# Exploring a minibinder interface on methylated-DNA--[protein]-cysteine S-methyltransferase

Target sequence: MSTEKAKPDREWAKNVWKVVADIPPGHVLTYGDVARLSGLPRAARRVSQAMSWAPKKLKLPWHRVINAQGKISIPEDSPWHRKQKELLQDEGVVFLNGKVDLDRYGYRGAVDRLLWGEPHDLA

Starting binder sequence: QDEEELAFNYMILAGYIEEYAEENPDPEEVKKLKKALKEVSSSYRKMRIFLDWMNNPDMTVDELLEKLAQ

A model of the two together, with the target as the first chain:
């Protein structure tokens, strides 16, 4: 039998794509933040699934998604780790001991909207 | 663009495995997944197999590792 990948709820995956696409340069979201903003707060690993289904033409800024510890998930000895780190550093993100300060570099407008239901400050 | 796609897919799998580990606390299984991920980082075919595992709830980790060994 043919092995075809299962697709998630189409609306959910599109929400993930929108959330990731909206992360501005120099800011990050965690996988958990993306899941919460997409309407499924306990589905962080499904963020990866949804991103894997994204059309290439969207050119999602995938490098702006990091883990809950503020770290790049790719192992440090991989050239792909350095690739993601350099993309973020080119946008002004500072790493200290391999971690990004999520309070400083987190996309606060999106997180505030989720927590309070209204944008606190979109600028 | 092929290099960008590999980096993208590797980031996706690395993030997925970290979240998988939080939900499935078998540290030996997680260790095998992380080792396998490092070994496939330059192979488009093996990377695709890994992505198929991520997206197929019926495929076990043992089945993934067997396919990657071929």

The target is methylated-DNA--[protein]-cysteine S-methyltransferase, a DNA repair protein. Its site combines nonpolar and aromatic residues (Y31, M51, W62, I74, W80) with polar ones (S48, Q49, S52, N67, S73, S78) and the charges of R45, K56 and D77. The 70-residue binder starts with its first helix lying across this surface, and its second and third helices add smaller contacts.

Every structure and binding outcome here is computed rather than measured. Each round tests substitutions on the incumbent, the best design so far.

## Round 1: A14→T

Q: Does A14→T compromise recognition of the target?

A: No, predicted recognition is about the same, and the incumbent stays. In binder helix 1, alanine rests against target S73 and I74. Threonine hydrogen-bonds to S73 but leaves I74, while binder Y10 gains target P75 and binder E18 stops packing against S73. These small exchanges may cancel out.

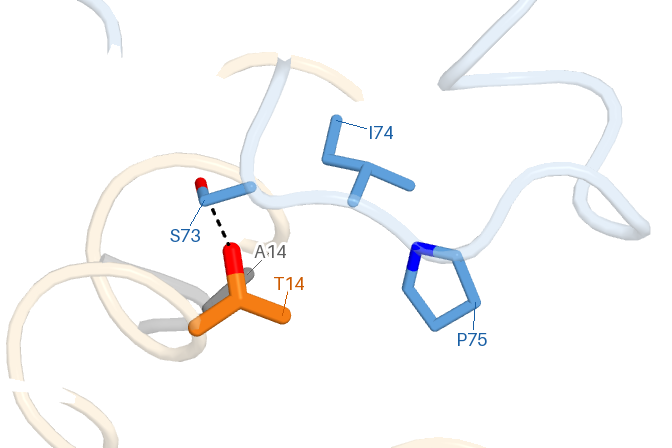
A14→T beside target S73, I74 and P75, with the old side chain gray, the new one orange and target residues blue. Here and below, any dashes link polar atoms that lie close in one sampled model; some don't hold up in repeat predictions, and the text doesn't count them.

## Round 2: M54→N

Q: Would the M54→N variant outcompete the incumbent for the target?

A: No, it is predicted to lose heavily. The helix 3 methionine lies against target S48 and Q49, with a backbone hydrogen bond to Q49. The variant cannot be placed reliably, perhaps because short, polar asparagine cannot supply that packing.

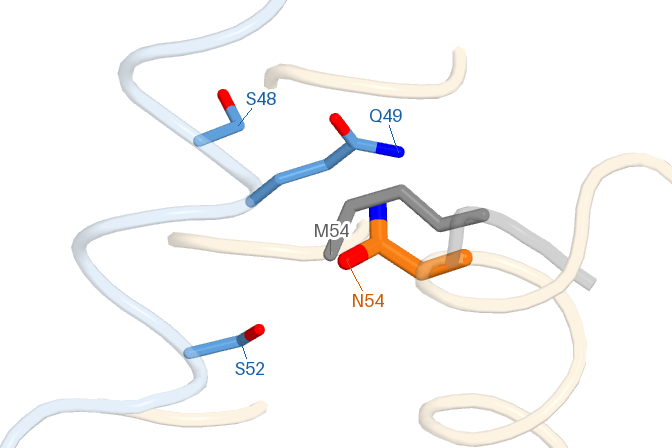
M54→N with target S48, Q49 and S52.

## Round 3: Q1→Y + Y16→H + L51→S + N55→H

Q: Should Q1→Y + Y16→H + L51→S + N55→H go forward into affinity maturation?

A: No; the set severely undermines predicted binding and leaves no convincing complex. Binder Q1 and L51 only graze the target. Binder Y16, however, covers target R45, S48 and Q49, and binder N55 hydrogen-bonds to target S52 and touches W53. Disturbing these is a plausible cause, though no substitution is isolated.

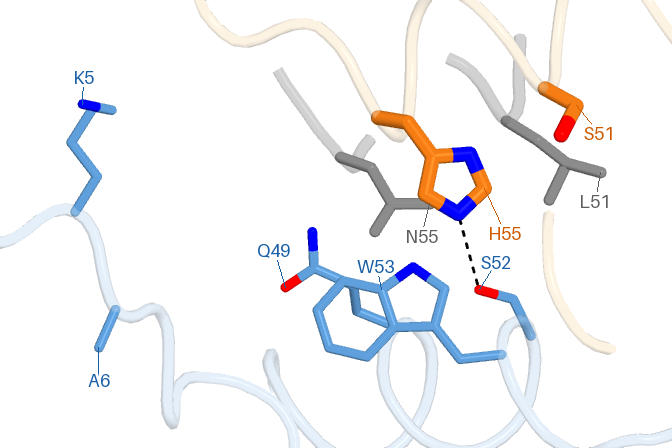
N55→H and L51→S with target residues including Q49, S52 and W53.

## Round 4: A7→V + F8→V + M11→K + E23→F

Q: Does A7→V + F8→V + M11→K + E23→F compromise recognition?

A: Yes, modelled recognition is badly compromised, with no dependable bound arrangement. Binder A7, F8 and M11 all meet target W62, and binder E23 forms a salt bridge with target R45. The set reshapes a nonpolar cluster, puts a charge into it and removes the bridging acid; any of these could contribute.

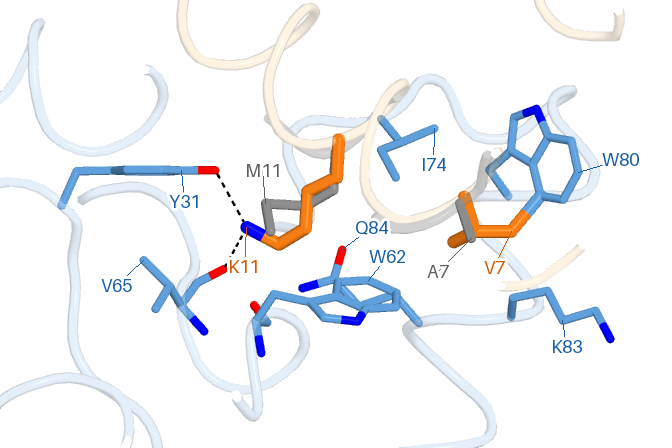
M11→K and A7→V with target residues including Y31, W62, I74 and W80.

## Round 5: Y10→F

Q: Would the Y10→F variant outcompete the incumbent?

A: Plausibly not; they look evenly matched in the prediction, so tyrosine stays. Phenylalanine preserves this helix 1 position's packing against target I74 and W80 but loses S78. The ring seems to matter more than its hydroxyl.

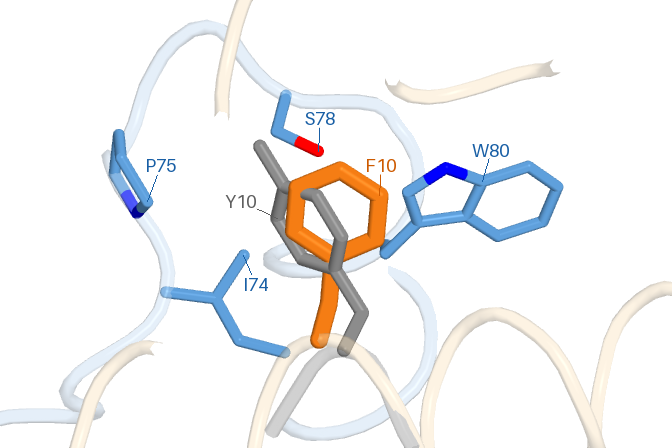
Y10→F with target I74, P75, S78 and W80.

## Round 6: F8→W + Y10→T + A14→V + M54→D

Q: Should F8→W + Y10→T + A14→V + M54→D be carried forward?

A: No; computed binding falls sharply, and the binder's placement becomes uncertain. The original residues pack against a broad stretch of target, including W62, I74, W80 and Q49. Aspartate at binder position 54 resembles the unfavorable asparagine of round 2, but the helix 1 changes could also be responsible.

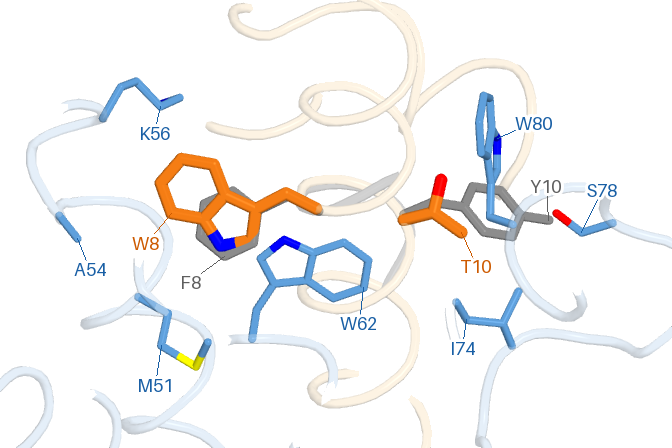
F8→W and Y10→T with target residues including M51, W62, I74 and W80.

## Round 7: I12→E

Q: Does I12→E compromise recognition of the target?

A: Yes, predicted recognition suffers greatly, and no trustworthy complex emerges. From helix 1, isoleucine nestles against target S48, M51 and S52, with a backbone hydrogen bond to S48. Glutamate would probably have to shed water there with no positive partner to compensate.

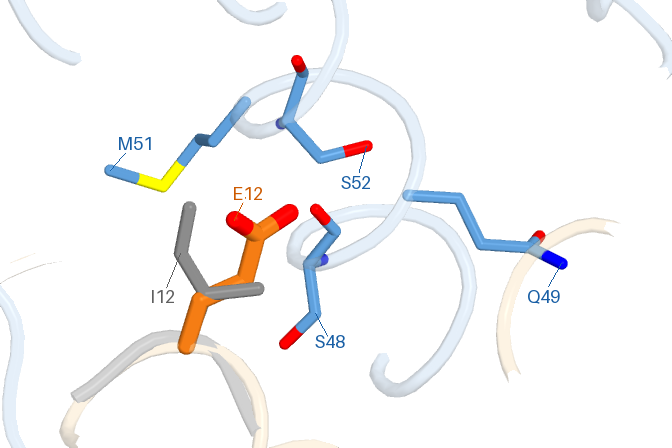
I12→E laid onto the earlier design's pose, with target S48, Q49, M51 and S52.

## Round 8: I12→Q

Q: Would the I12→Q variant outcompete the incumbent?

A: No, it is expected to lose. Glutamine keeps the same target neighbors and the backbone hydrogen bond, so the contacts alone do not explain this. Together with the larger penalty for glutamate, it suggests that polarity is costly here and negative charge costlier still.

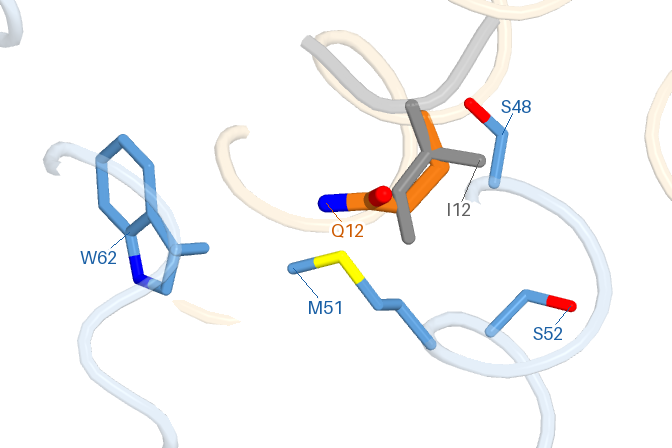
I12→Q with target S48, M51, S52 and W62.

## Round 9: M11→V + E18→F + E19→W + E22→Y

Q: Should M11→V + E18→F + E19→W + E22→Y enter affinity maturation?

A: No; predicted binding is far weaker, with no well-defined pose. In helix 1, M11 contacts target Y31, W62 and I74. Binder E18 hydrogen-bonds to target N67 and S73, binder E19 meets target A44 and R45, and binder E22 brushes target Q69. Bulky aromatics may suit this largely polar patch poorly, though their effect cannot be separated from valine's.

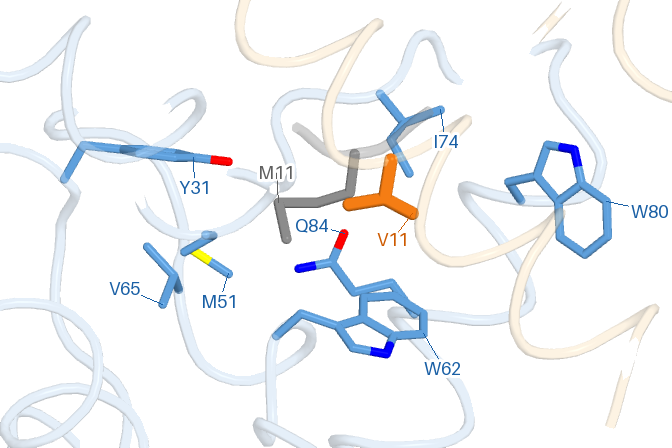
M11→V with target residues including Y31, W62 and I74.

## Round 10: Y20→V

Q: Does Y20→V compromise recognition?

A: No, predicted recognition improves, and the variant becomes the incumbent. Neither residue at this helix 1 position touches the target consistently. Elsewhere, binder L37 gains contact with target P75, and binder Y16 loses target Q49. The benefit is probably indirect, perhaps a change in how the helices settle.

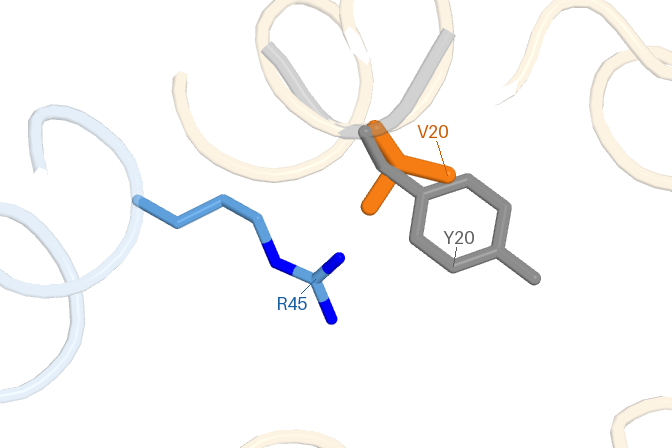
Y20→V with target R45.

## Round 11: M11→L

Q: Would the M11→L variant outcompete the incumbent?

A: No, the prediction has it losing. Leucine retains methionine's contacts with target W62 and I74 but misses Y31, and binder E18 loses its hydrogen bond to target S73. Both side chains are nonpolar, so shape is the likelier issue: branched leucine may fit less easily than flexible methionine.

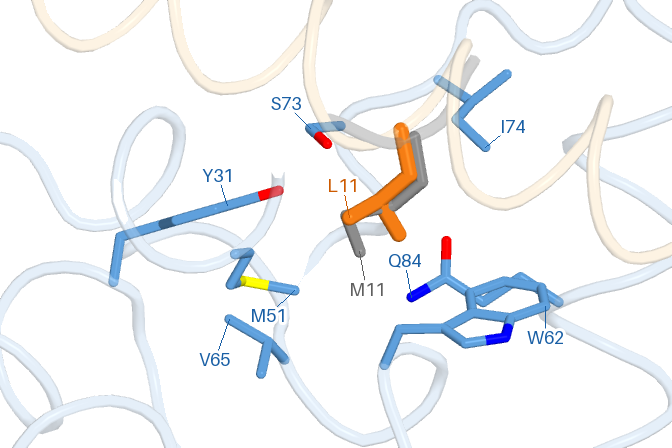
M11→L with target residues including Y31, W62, S73 and I74.

## Round 12: E5→W

Q: Should E5→W go into affinity maturation?

A: No; it seems to undermine modelled binding. Near the start of helix 1, glutamate lies against target K56 and forms a salt bridge with it. Tryptophan finds no lasting contact, so it apparently gives up a useful charge pair for nothing.

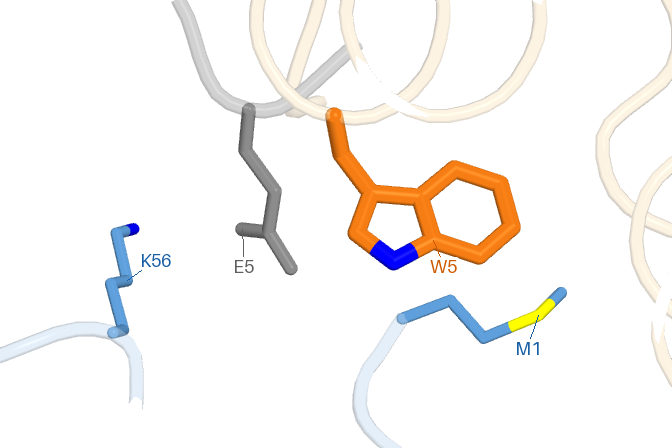
E5→W with target M1 and K56.

## Round 13: F8→M

Q: Does F8→M compromise recognition of the target?

A: No, computed recognition is essentially unaffected, and the incumbent stands. Methionine keeps phenylalanine's contact with target W62 but loses M51, while binder M11 gains a backbone hydrogen bond to target Y31. An aromatic ring appears dispensable at this helix 1 position.

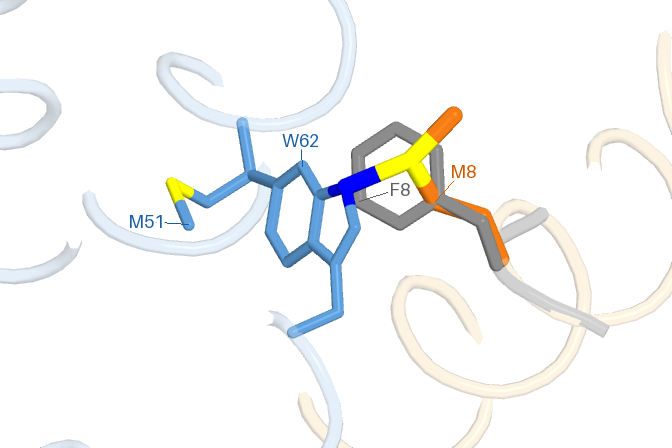
F8→M with target M51 and W62.

## Round 14: S41→E

Q: Would the S41→E variant outcompete the incumbent?

A: Yes, by a wide predicted margin, and it takes over as incumbent. In helix 2, glutamate keeps serine's backbone hydrogen bond with target W80 and adds packing and a hydrogen bond to target S78. Its longer reach plausibly brings an acceptor to that loop.

Helix 1 contacts also shift, which may contribute. Binder Y16 and E19 meet target R46, and E19 leaves target A44 and R45 while bonding to the backbone of target V47. Binder E18 loses its hydrogen bond to target S73.

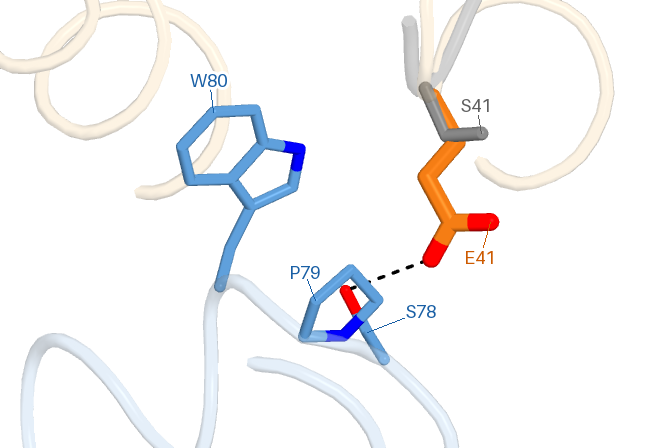
S41→E with target S78, P79 and W80.

## Round 15: A7→Y + M11→I + G15→Y + V20→W

Q: Should A7→Y + M11→I + G15→Y + V20→W be carried forward?

A: No; the set is expected to weaken binding greatly. Binder Y7 reaches target Q84 and L87 but leaves W62, and binder I11 exchanges target W62, V65 and I74 for Q84. Binder Y15 presses against target Y31, A44, N67 and S73, whereas glycine made little contact, and binder W20 has no stable partner.

Binder E4 also loses its hydrogen bond to target W62 and its salt bridge to K83. Despite the new contacts, the combined bulk may lever helix 1 away from W62.

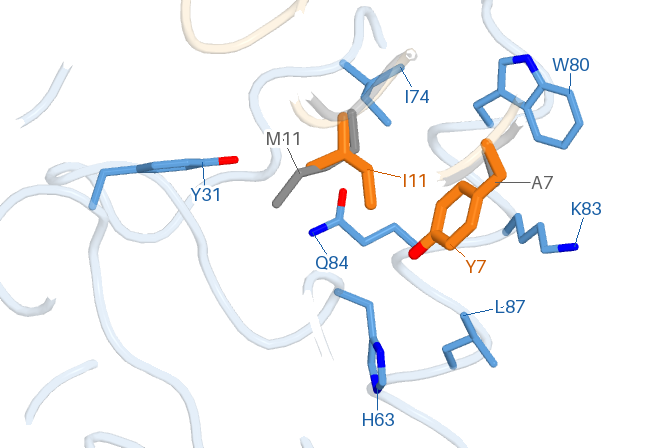
M11→I and A7→Y with target residues including I74, W80, K83, Q84 and L87.

## Round 16: F8→M + M11→A + E18→D + E19→T

Q: Does F8→M + M11→A + E18→D + E19→T compromise recognition?

A: No, modelled recognition improves, and all four substitutions join the incumbent. Binder M8 keeps target W62 but drops M51, and binder A11 keeps target W62 and I74 but drops V65. Binder D18 hydrogen-bonds to target S73 as well as N67. Binder T19 stays on target Y31 while trading R46, V47 and S48 for A44 and R45.

Binder I12 and Y16 gain backbone hydrogen bonds with target S48, although salt bridges to target R46 and D77 disappear. Smaller side chains may let helix 1 sit more snugly. No single substitution earns the credit, and F8→M was neutral when tried alone.

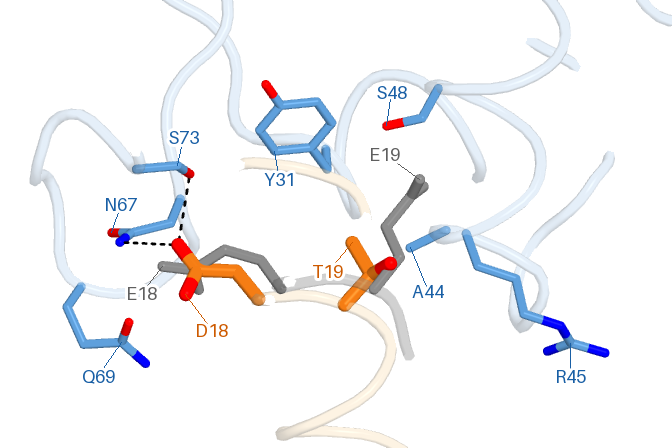
E19→T and E18→D with target residues including Y31, A44, R45, N67 and S73.

## Round 17: A11→S

Q: Would the A11→S variant outcompete the incumbent?

A: Plausibly not; their predicted binding is similar, so alanine remains. Serine touches the same target residues, W62 and I74. Its small size probably makes it acceptable, while its hydroxyl brings no evident advantage.

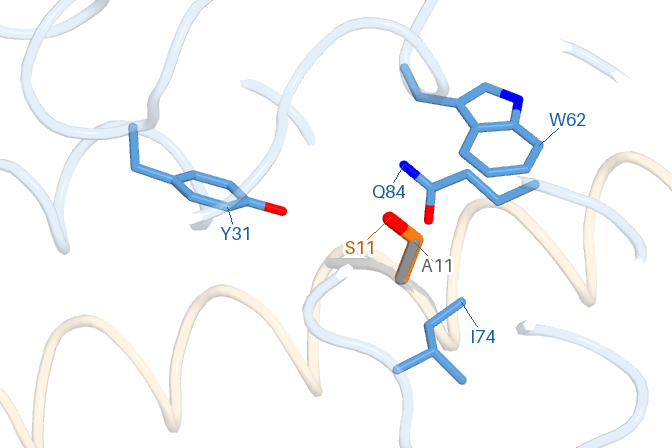
A11→S with target Y31, W62, I74 and Q84.

## What the target wants from a binder

The best design carries F8→M + M11→A + E18→D + E19→T + Y20→V + S41→E. It is predicted to bind far better than the starting design, with a confidently modelled interface.

Final binder sequence: QDEEELAMNYAILAGYIDTVAEENPDPEEVKKLKKALKEVESSYRKMRIFLDWMNNPDMTVDELLEKLAQ

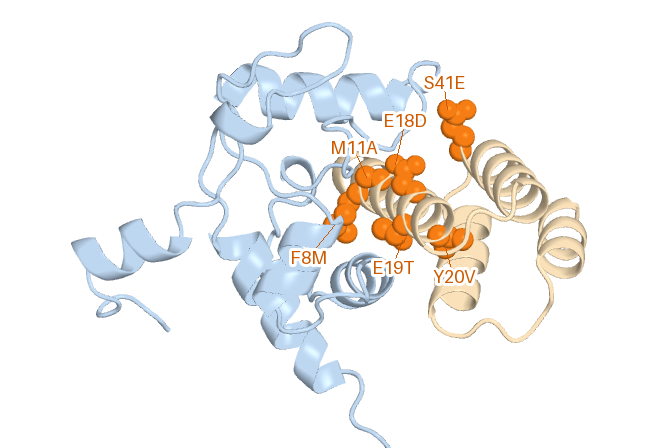
The whole final complex, with the target pale blue, the binder pale orange and side chains that differ from the start as orange spheres.

The predictions favor a compact, nonpolar face on helix 1. Binder A7, M8 and A11 surround target W62, and isoleucine at binder position 12 covers target S48, M51 and S52. Binder position 8 accepts phenylalanine or methionine, position 11 alanine or serine, and position 10 tyrosine or phenylalanine against target I74 and W80.

Around that face, they favor well-placed polar partners: binder E5 for target K56, binder D18 for target N67 and S73, and especially binder E41 for target S78. They also prefer valine to tyrosine at binder position 20, and retain methionine at 54 against target S48 and Q49.

They disfavor polar or acidic residues at binder position 12, leucine at 11, tryptophan at 5 and asparagine at 54. Loading helix 1 with several large aromatics also fares poorly in the predictions, even when it creates new contacts.